# Nanobody design against a bacterial pathogenicity locus protein

The target is a bacterial protein annotated as Pathogenicity locus, possibly a single domain of it. The site combines short helices with neighboring loops, presenting both hydrophobic side chains and exposed backbone.

Target sequence: MAFSSNEKELLRTVKGVGPKVIARLEELGFSGFEELAEADARDITKAISEELGASCWRNSPMARAAIEGAIRLAQEKSEGKGS

Starting nanobody (VHH): QVQLQESGGGLVQAGGSLRLSCAASGRFDGDNMMGWYRQAPGKERELVATISDNGVIDYADSVRGRFTIARDNAKNTVYLQMNSLNPEDTAVYYCNALVLSPYDLSEYDYWGQGTQVTVSS

Here is the predicted structure of the unmutated complex.
Amino acid sequence: MAFSSNEKELLRTVKGVGPKVIARLEELGFSGFEELAEADARDITKAISEELGASCWRNSPMARAAIEGAIRLAQEKSEGKGS
Amino acid sequence: QVQLQESGGGLVQAGGSLRLSCAASGRFDGDNMMGWYRQAPGKERELVATISDNGVIDYADSVRGRFTIARDNAKNTVYLQMNSLNPEDTAVYYCNALVLSPYDLSEYDYWGQGTQVTVSS
Repeated sequence: MAFSSNEKELLRTVKGVGPKVIARLEELGFSGFEELAEADARDITKAISEELGASCWRNSPMARAAIEGAIRLAQEKSEGKGS
Repeated sequence: QVQLQESGGGLVQAGGSLRLSCAASGRFDGDNMMGWYRQAPGKERELVATISDNGVIDYADSVRGRFTIARDNAKNTVYLQMNSLNPEDTAVYYCNALVLSPYDLSEYDYWGQGTQVTVSS
């Protein structure tokens, strides 16, 4: 499963989140903001670094901030759902 | 483009020490990690040590306690102090830098040409 076109467009507004980051999130199994909103950024950066081998992802403040921003966006959009 | 230049390799007797240096020719645009890999004849290249630009260090088990990695961010240079060398440390040592783009977190890496370290018994 994949993020919707609207979700992808929203994710691209987050600093550091482009098509490659979105694809990596989908490869980890995220396909919607409900799932992403519940994630831990450290788990995501660790999982990406393990896919890549030796990696900046585990220890990069930029990577952590980008993933945290994506999660925060997902939380905001999930909280905005009314009745 | 950034280029990496290694120095400090050579021939040393077992029990001896060498210090490798690797200088980058430009600035990295993004969070980055520098380090050393080595490749002995007939073996696959293996990680030796890494140090991130914010100081996080990791060592291969085979060198922990004998090798020390350090980094001078002002000079954009990484060093590997190799102590208590033994013949199994004989290899070509390669400097590596891995960089994340600040825009889309694309990864790209740079490699030096390698420097030979030979430890005689």

Numbering is sequential along each chain and follows no antibody scheme. Initially, the nanobody's CDR3 covers the surface around target W57, CDR1 reaches target A54, S55, S60 and M62, and CDR2 meets target N59. All structures and binding outcomes here are computational estimates, and none has been measured.

## Trial 1: L100Y and D104P

Binder L100 rests on target C56 and W57, while binder D104 grazes target G16 and V21. The double mutant is predicted to bind more weakly than the starting design and has no reliable pose. Tyrosine may crowd the surface by target W57, or proline may distort CDR3.

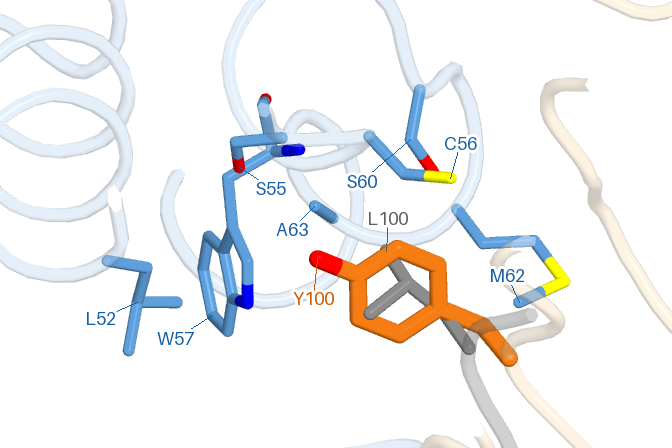
Binder L100Y, laid onto the earlier pose near target C56 and W57, with the old side chain gray, the new one orange and target residues blue. These views use one predicted model apiece and draw its polar contacts as dashes; the text goes by what most predictions agree on, which may be fewer bonds.

## Trial 2: V56Y and E107D

Binder V56 lies against target N59, and binder E107 against target L52 and W57. This pair comes out behind the starting design in the prediction. Its placement is uncertain, but aspartate could lack glutamate's reach, or the tyrosine ring could be too bulky.

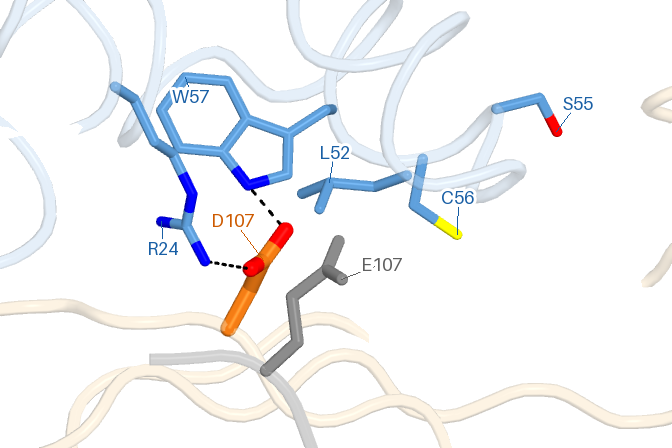
Binder E107D beside target R24, L52 and W57.

## Trial 3: V56I and L105I

Binder V56 contacts target N59. Binder L105 sits among target V21, W57, M62 and A63, with a backbone hydrogen bond to target R24. The variant is predicted to bind far more tightly and becomes the best design so far.

Binder I56 keeps the same partner. I105 retains target W57, M62 and A63 but now meets target G16, bonding backbone to backbone. Next door, binder D104 gains contact with target G18 and P19, including a hydrogen bond to the G18 backbone, while binder P102 eases away from target M62. The beta-branched I105 may reseat CDR3 against this glycine-rich loop, though neither mutation is tested alone.

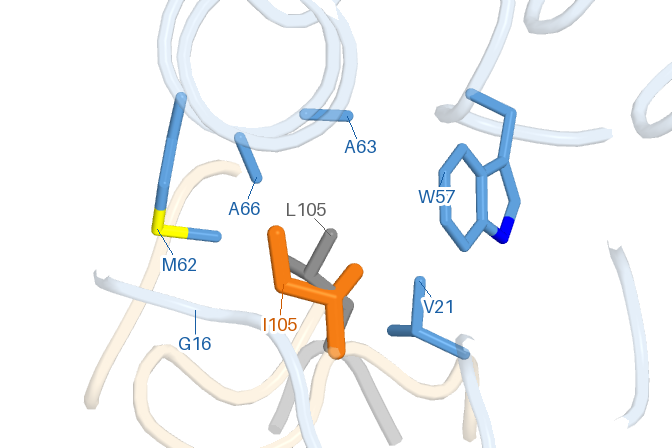
Binder L105I among target G16, W57, M62 and A63.

## Trial 4: L98Y, L100R and P102S

In CDR3, L98 touches target S55, L100 covers target C56 and W57, and P102 skims target G16 and M62. The predicted effect is strongly negative, and no dependable pose emerges. Putting a charge at a hydrophobic contact is one plausible cost, and losing proline's rigidity is another.

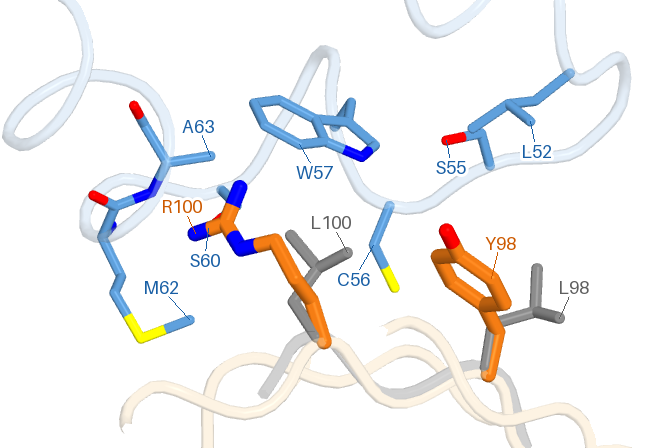
Binder L100R and L98Y, laid onto the earlier pose near target S55, C56 and W57.

## Trial 5: D31F, L100F and I105V

Binder D31 hydrogen-bonds to target S60 and the M62 backbone. Binder L100 and I105 both lean on target W57. The variant underperforms badly in silico and cannot be placed with confidence. Phenylalanine cannot reproduce aspartate's hydrogen bonds, and resizing both aliphatic side chains may spoil their fit.

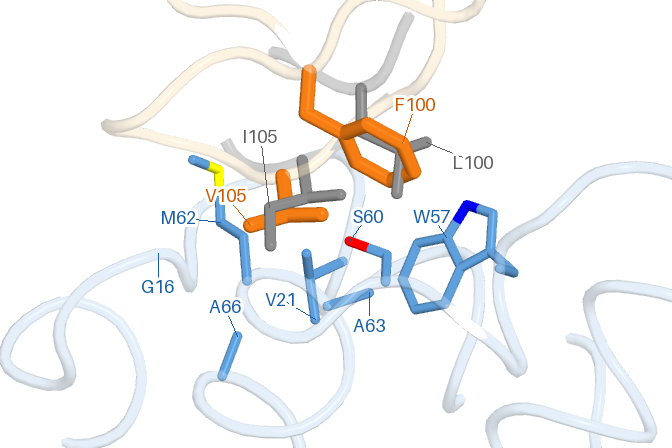
Binder I105V and L100F near target G16, W57 and M62.

## Trial 6: G30I and E107K

Binder G30 brushes target M62, while binder E107 at this stage hydrogen-bonds to target S55 and the C56 backbone. Together the mutations are predicted to be very harmful. The pose is unresolved, but lysine replaces a hydrogen-bond acceptor with a donor, which probably suits this target loop poorly. Isoleucine may also strain CDR1.

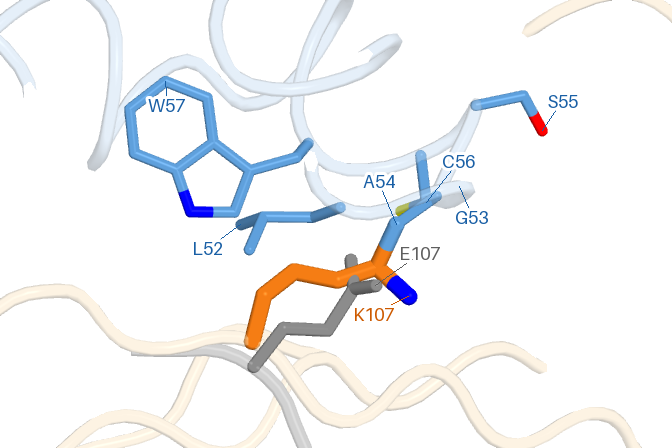
Binder E107K beside target S55, C56 and W57.

## Trial 7: L98M, I105Y and S106D

Binder L98 meets target S55, binder I105 nestles among target G16, W57, M62 and A63, and binder S106 just reaches target K20. The combination falls far behind in the prediction, with no trustworthy geometry. Tyrosine may simply be too large for the space isoleucine fills.

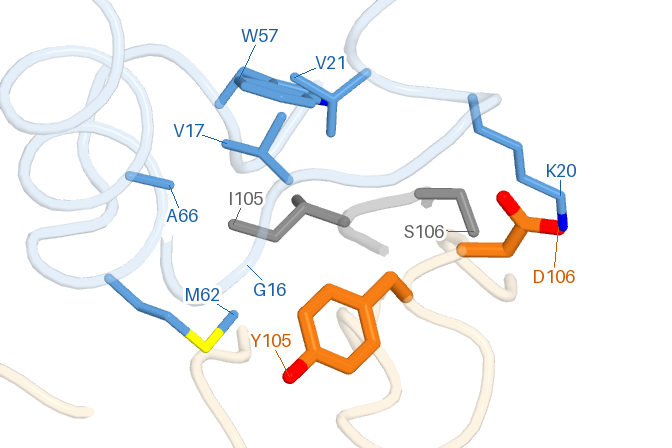
Binder I105Y and S106D, laid onto the earlier pose near target G16, K20 and W57.

## Trial 8: L98F, V99I and L100M

Binder L98 and L100 lie along target S55, C56 and W57, while V99 between them makes no lasting contact. Much weaker binding is predicted. With no settled pose, contacts cannot explain the loss, though it suggests that hydrophobicity alone is not enough along this stretch.

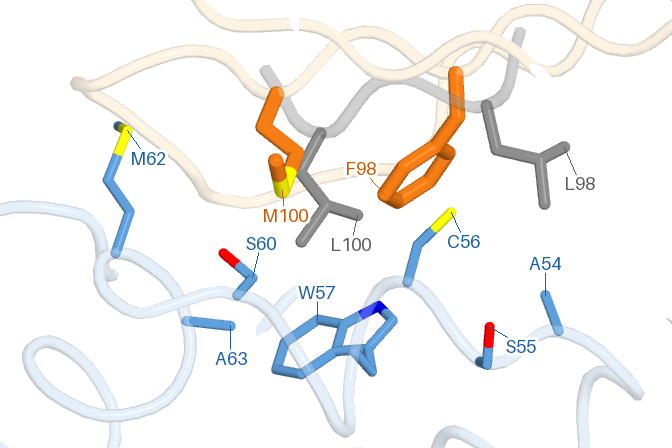
Binder L100M and L98F near target S55, C56 and W57.

## Trial 9: L100Y and S101D

Binder L100 presses against target C56 and W57, and binder S101 lightly touches target M62. In silico, the pair underperforms by a wide margin, and its position on the target is uncertain. L100Y also appears in trial 1, which casts suspicion on the ring, although each time another mutation accompanies it.

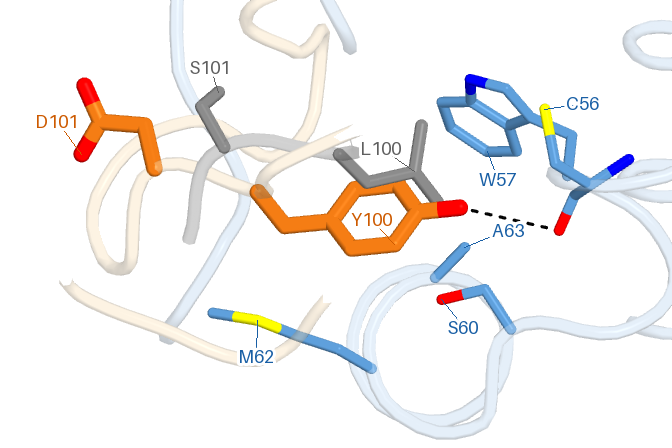
Binder L100Y and S101D near target C56, W57 and M62.

## Trial 10: M33Q and L98E

Binder M33, in CDR1, only grazes target S55 and C56, and binder L98 rests against target S55. The predicted effect is positive, and both mutations join the best design so far.

Binder Q33 hydrogen-bonds to the backbone of target A54 and contacts target C56. Binder E98 lies against target S55 and C56, hydrogen-bonding to the serine and to the cysteine's backbone. The likely lesson is that this loop offers polar groups that methionine and leucine leave unpaired.

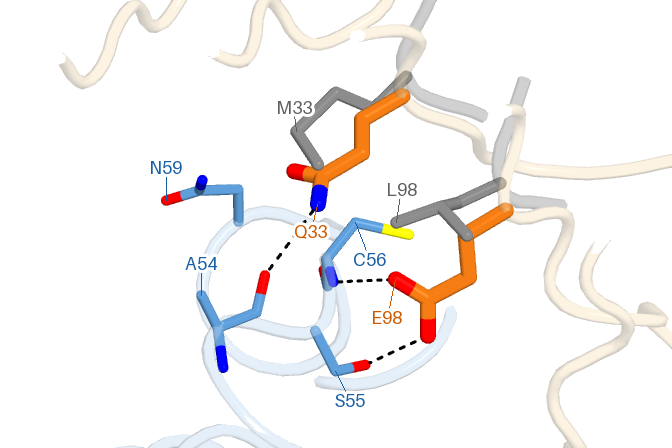
Binder L98E and M33Q beside target A54, S55 and C56.

## Trial 11: G30K and D58N

Binder G30 now has no steady partner, while binder D58, in CDR2, forms a salt bridge with target R58. The variant is predicted to bind far more weakly and lacks a reliable pose. Neutral asparagine would give up the charge pairing. Losing glycine may matter too, since trial 6 also replaces it.

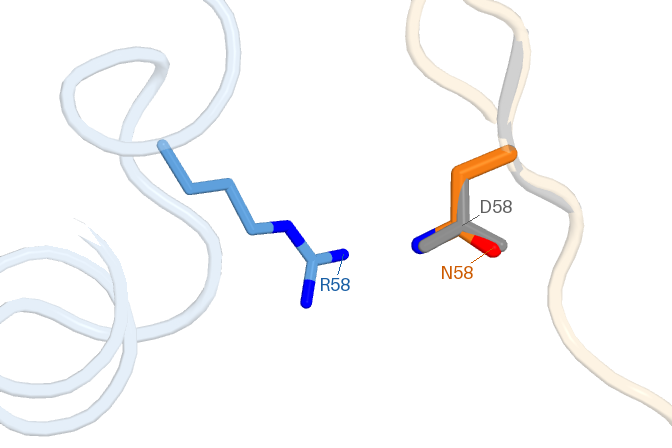
Binder D58N, laid onto the earlier pose beside target R58.

## Trial 12: Y103R and S106G

Both binder residues are peripheral, with Y103 skimming target G16 and V17, and S106 skimming target K20. The pair comes out behind in the prediction. The new residues make the same faint contacts, which leaves the result unexplained. Glycine might loosen CDR3, or arginine might be unwelcome near the target's lysines.

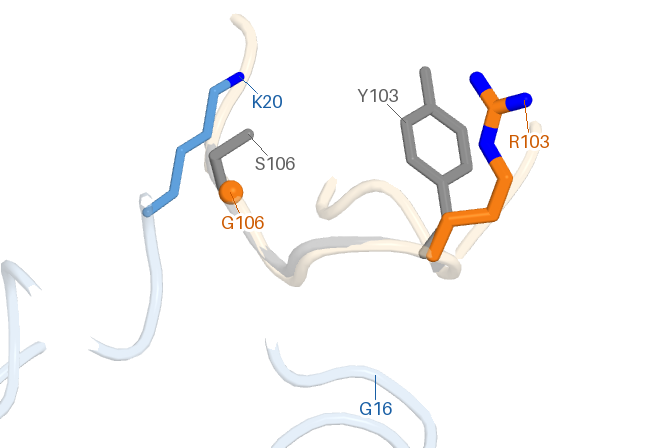
Binder Y103R and S106G near target G16 and K20.

## Trial 13: L100I and Y103F

Binder L100 sits on target C56 and W57, and binder Y103 brushes target G16 and V17. The predicted effect is large and negative.

Binder I100 keeps both partners and adds target S60, binder F103 stays peripheral, and binder P102 regains target M62. These contacts do not account for the loss. Leucine's exact shape may matter, but removal of the tyrosine hydroxyl cannot be ruled out.

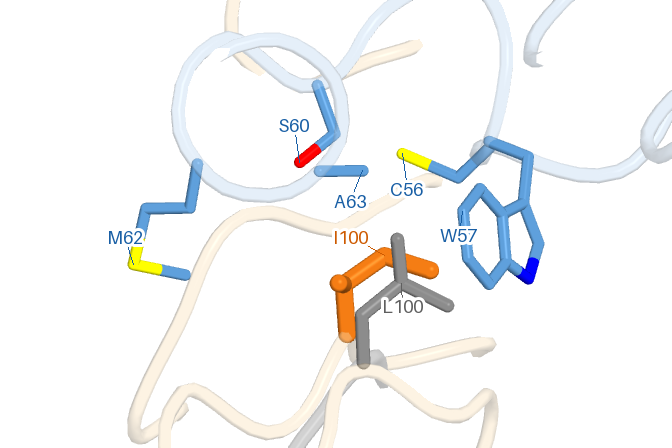
Binder L100I against target C56, W57 and S60.

## Trial 14: I56V and I105L

These mutations restore two starting residues. Binder I56 touches target N59, and binder I105 bonds to the backbone of target G16 while contacting target W57, M62 and A63. The reversal is predicted to be harmful.

Binder V56 keeps its partner, but L105 trades target G16 for V21. Binder D104 loses its bonds to the target G18 and K20 backbone. New packing by binder P102 on target M62 and binder E107 on target W57 apparently fails to compensate, supporting the idea that the backbone bonds matter.

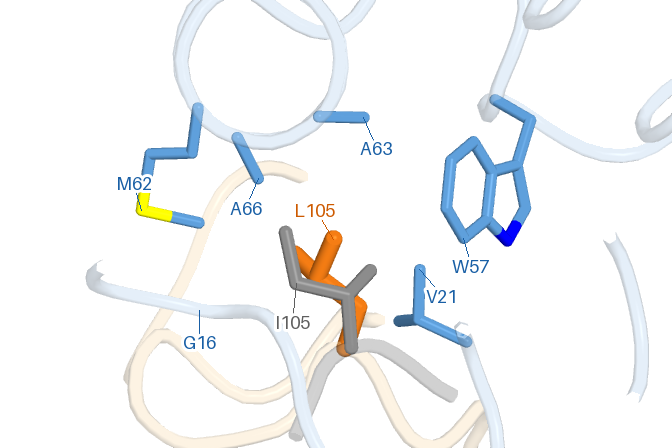
Binder I105L among target G16, V21, W57 and M62.

## Trial 15: S101L and D104L

Binder S101 grazes target M62. Binder D104 fits against target G18, P19 and K20 and hydrogen-bonds to the backbone of target G18, K20 and V21. Predicted binding is much weaker.

Binder L101 remains marginal, while L104 loses those bonds and turns toward target V21, M62 and A63. Binder E107 picks up target W57. Aspartate probably caps the free backbone NH groups at the start of the target helix, a job that leucine cannot do.

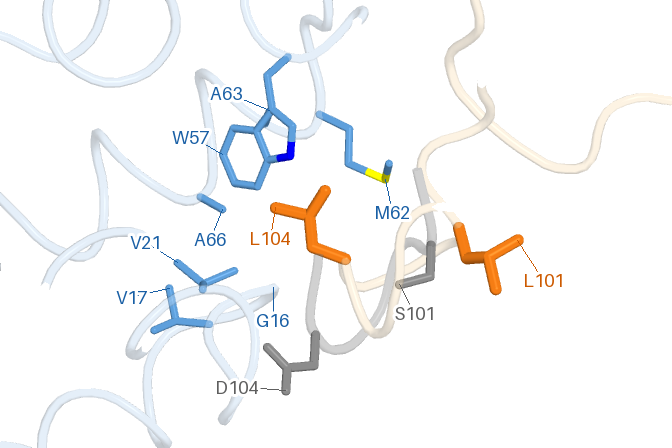
Binder D104L and S101L near target V21, M62 and A63.

## Trial 16: Q33T, I105L and S106V

Binder Q33 and I105 bond to the backbone of target A54 and G16 respectively, and binder S106 lightly touches target K20. The variant ends up far behind in the prediction.

Binder T33 only skims target S55, C56 and N59, and binder E98 loses its packing against target S55. L105 again exchanges target G16 for V21, while V106 stays marginal. Losing backbone bonds on both target loops is a likely cause.

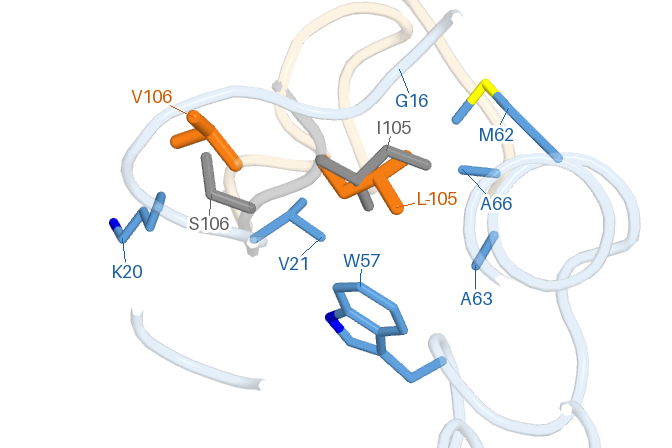
Binder I105L and S106V near target G16, K20, V21 and W57.

## Trial 17: D58E, Y103D and S106T

Binder D58 pairs with target R58, binder Y103 grazes target G16 and V17, and binder S106 brushes target K20. This variant outperforms the best design so far in silico, and all three mutations are kept.

Binder E58 preserves the salt bridge, D103 remains peripheral, and T106 now packs against target K20. Threonine's extra methyl group may improve that fit, and added negative charge may suit the basic surface nearby, but the contributions cannot be separated.

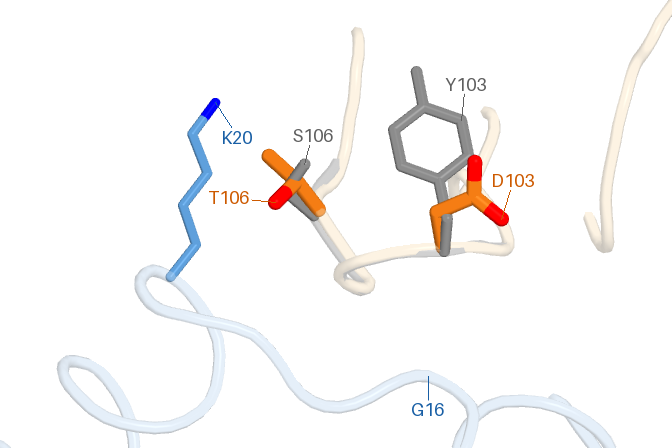
Binder Y103D and S106T near target G16 and K20.

## The final design

The best design overall comes from trial 17 and carries M33Q, V56I, D58E, L98E, Y103D, L105I and S106T. It is predicted to bind far more tightly than the starting nanobody, with a confidently modelled interface.

Final sequence: QVQLQESGGGLVQAGGSLRLSCAASGRFDGDNQMGWYRQAPGKERELVATISDNGIIEYADSVRGRFTIARDNAKNTVYLQMNSLNPEDTAVYYCNAEVLSPDDITEYDYWGQGTQVTVSS

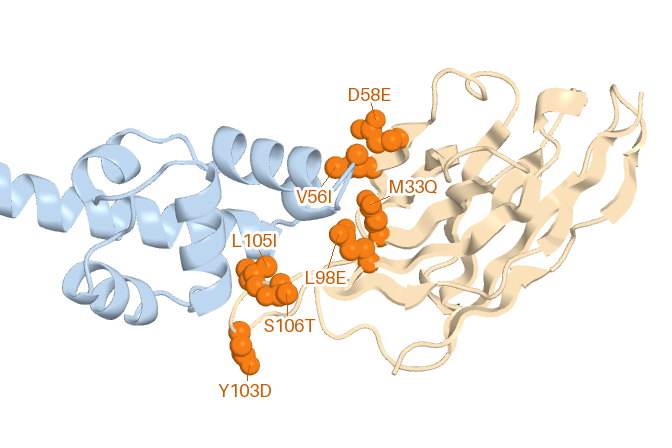
The whole final complex, with the target pale blue, the binder pale orange and side chains that differ from the start as orange spheres.

## What this target wants from a binder

The predictions favor a compact aliphatic center, with binder L100 on target C56 and W57, and binder I105 among target G16, W57, M62 and A63. Around it they favor polar side chains that pair with exposed target backbone: binder D104 at target G18, K20 and V21, binder Q33 and E98 along target A54 to C56, binder D31 at target S60 and M62, and binder N54 at target N59.

At the rim, the modelled complex matches acids to bases, with binder E58 on target R58 and binder E107 on target R24. That E107 also hydrogen-bonds to target W57. Modest branched side chains, binder I56 and T106, rest on target N59 and K20 respectively.

The predictions disfavor variants that replace binder G30, L100 or I105, put aromatic rings at binder position 98, or remove the carboxylate at binder positions 31, 58, 104 or 107. Because every trial combines mutations, each of these single-position preferences remains an inference.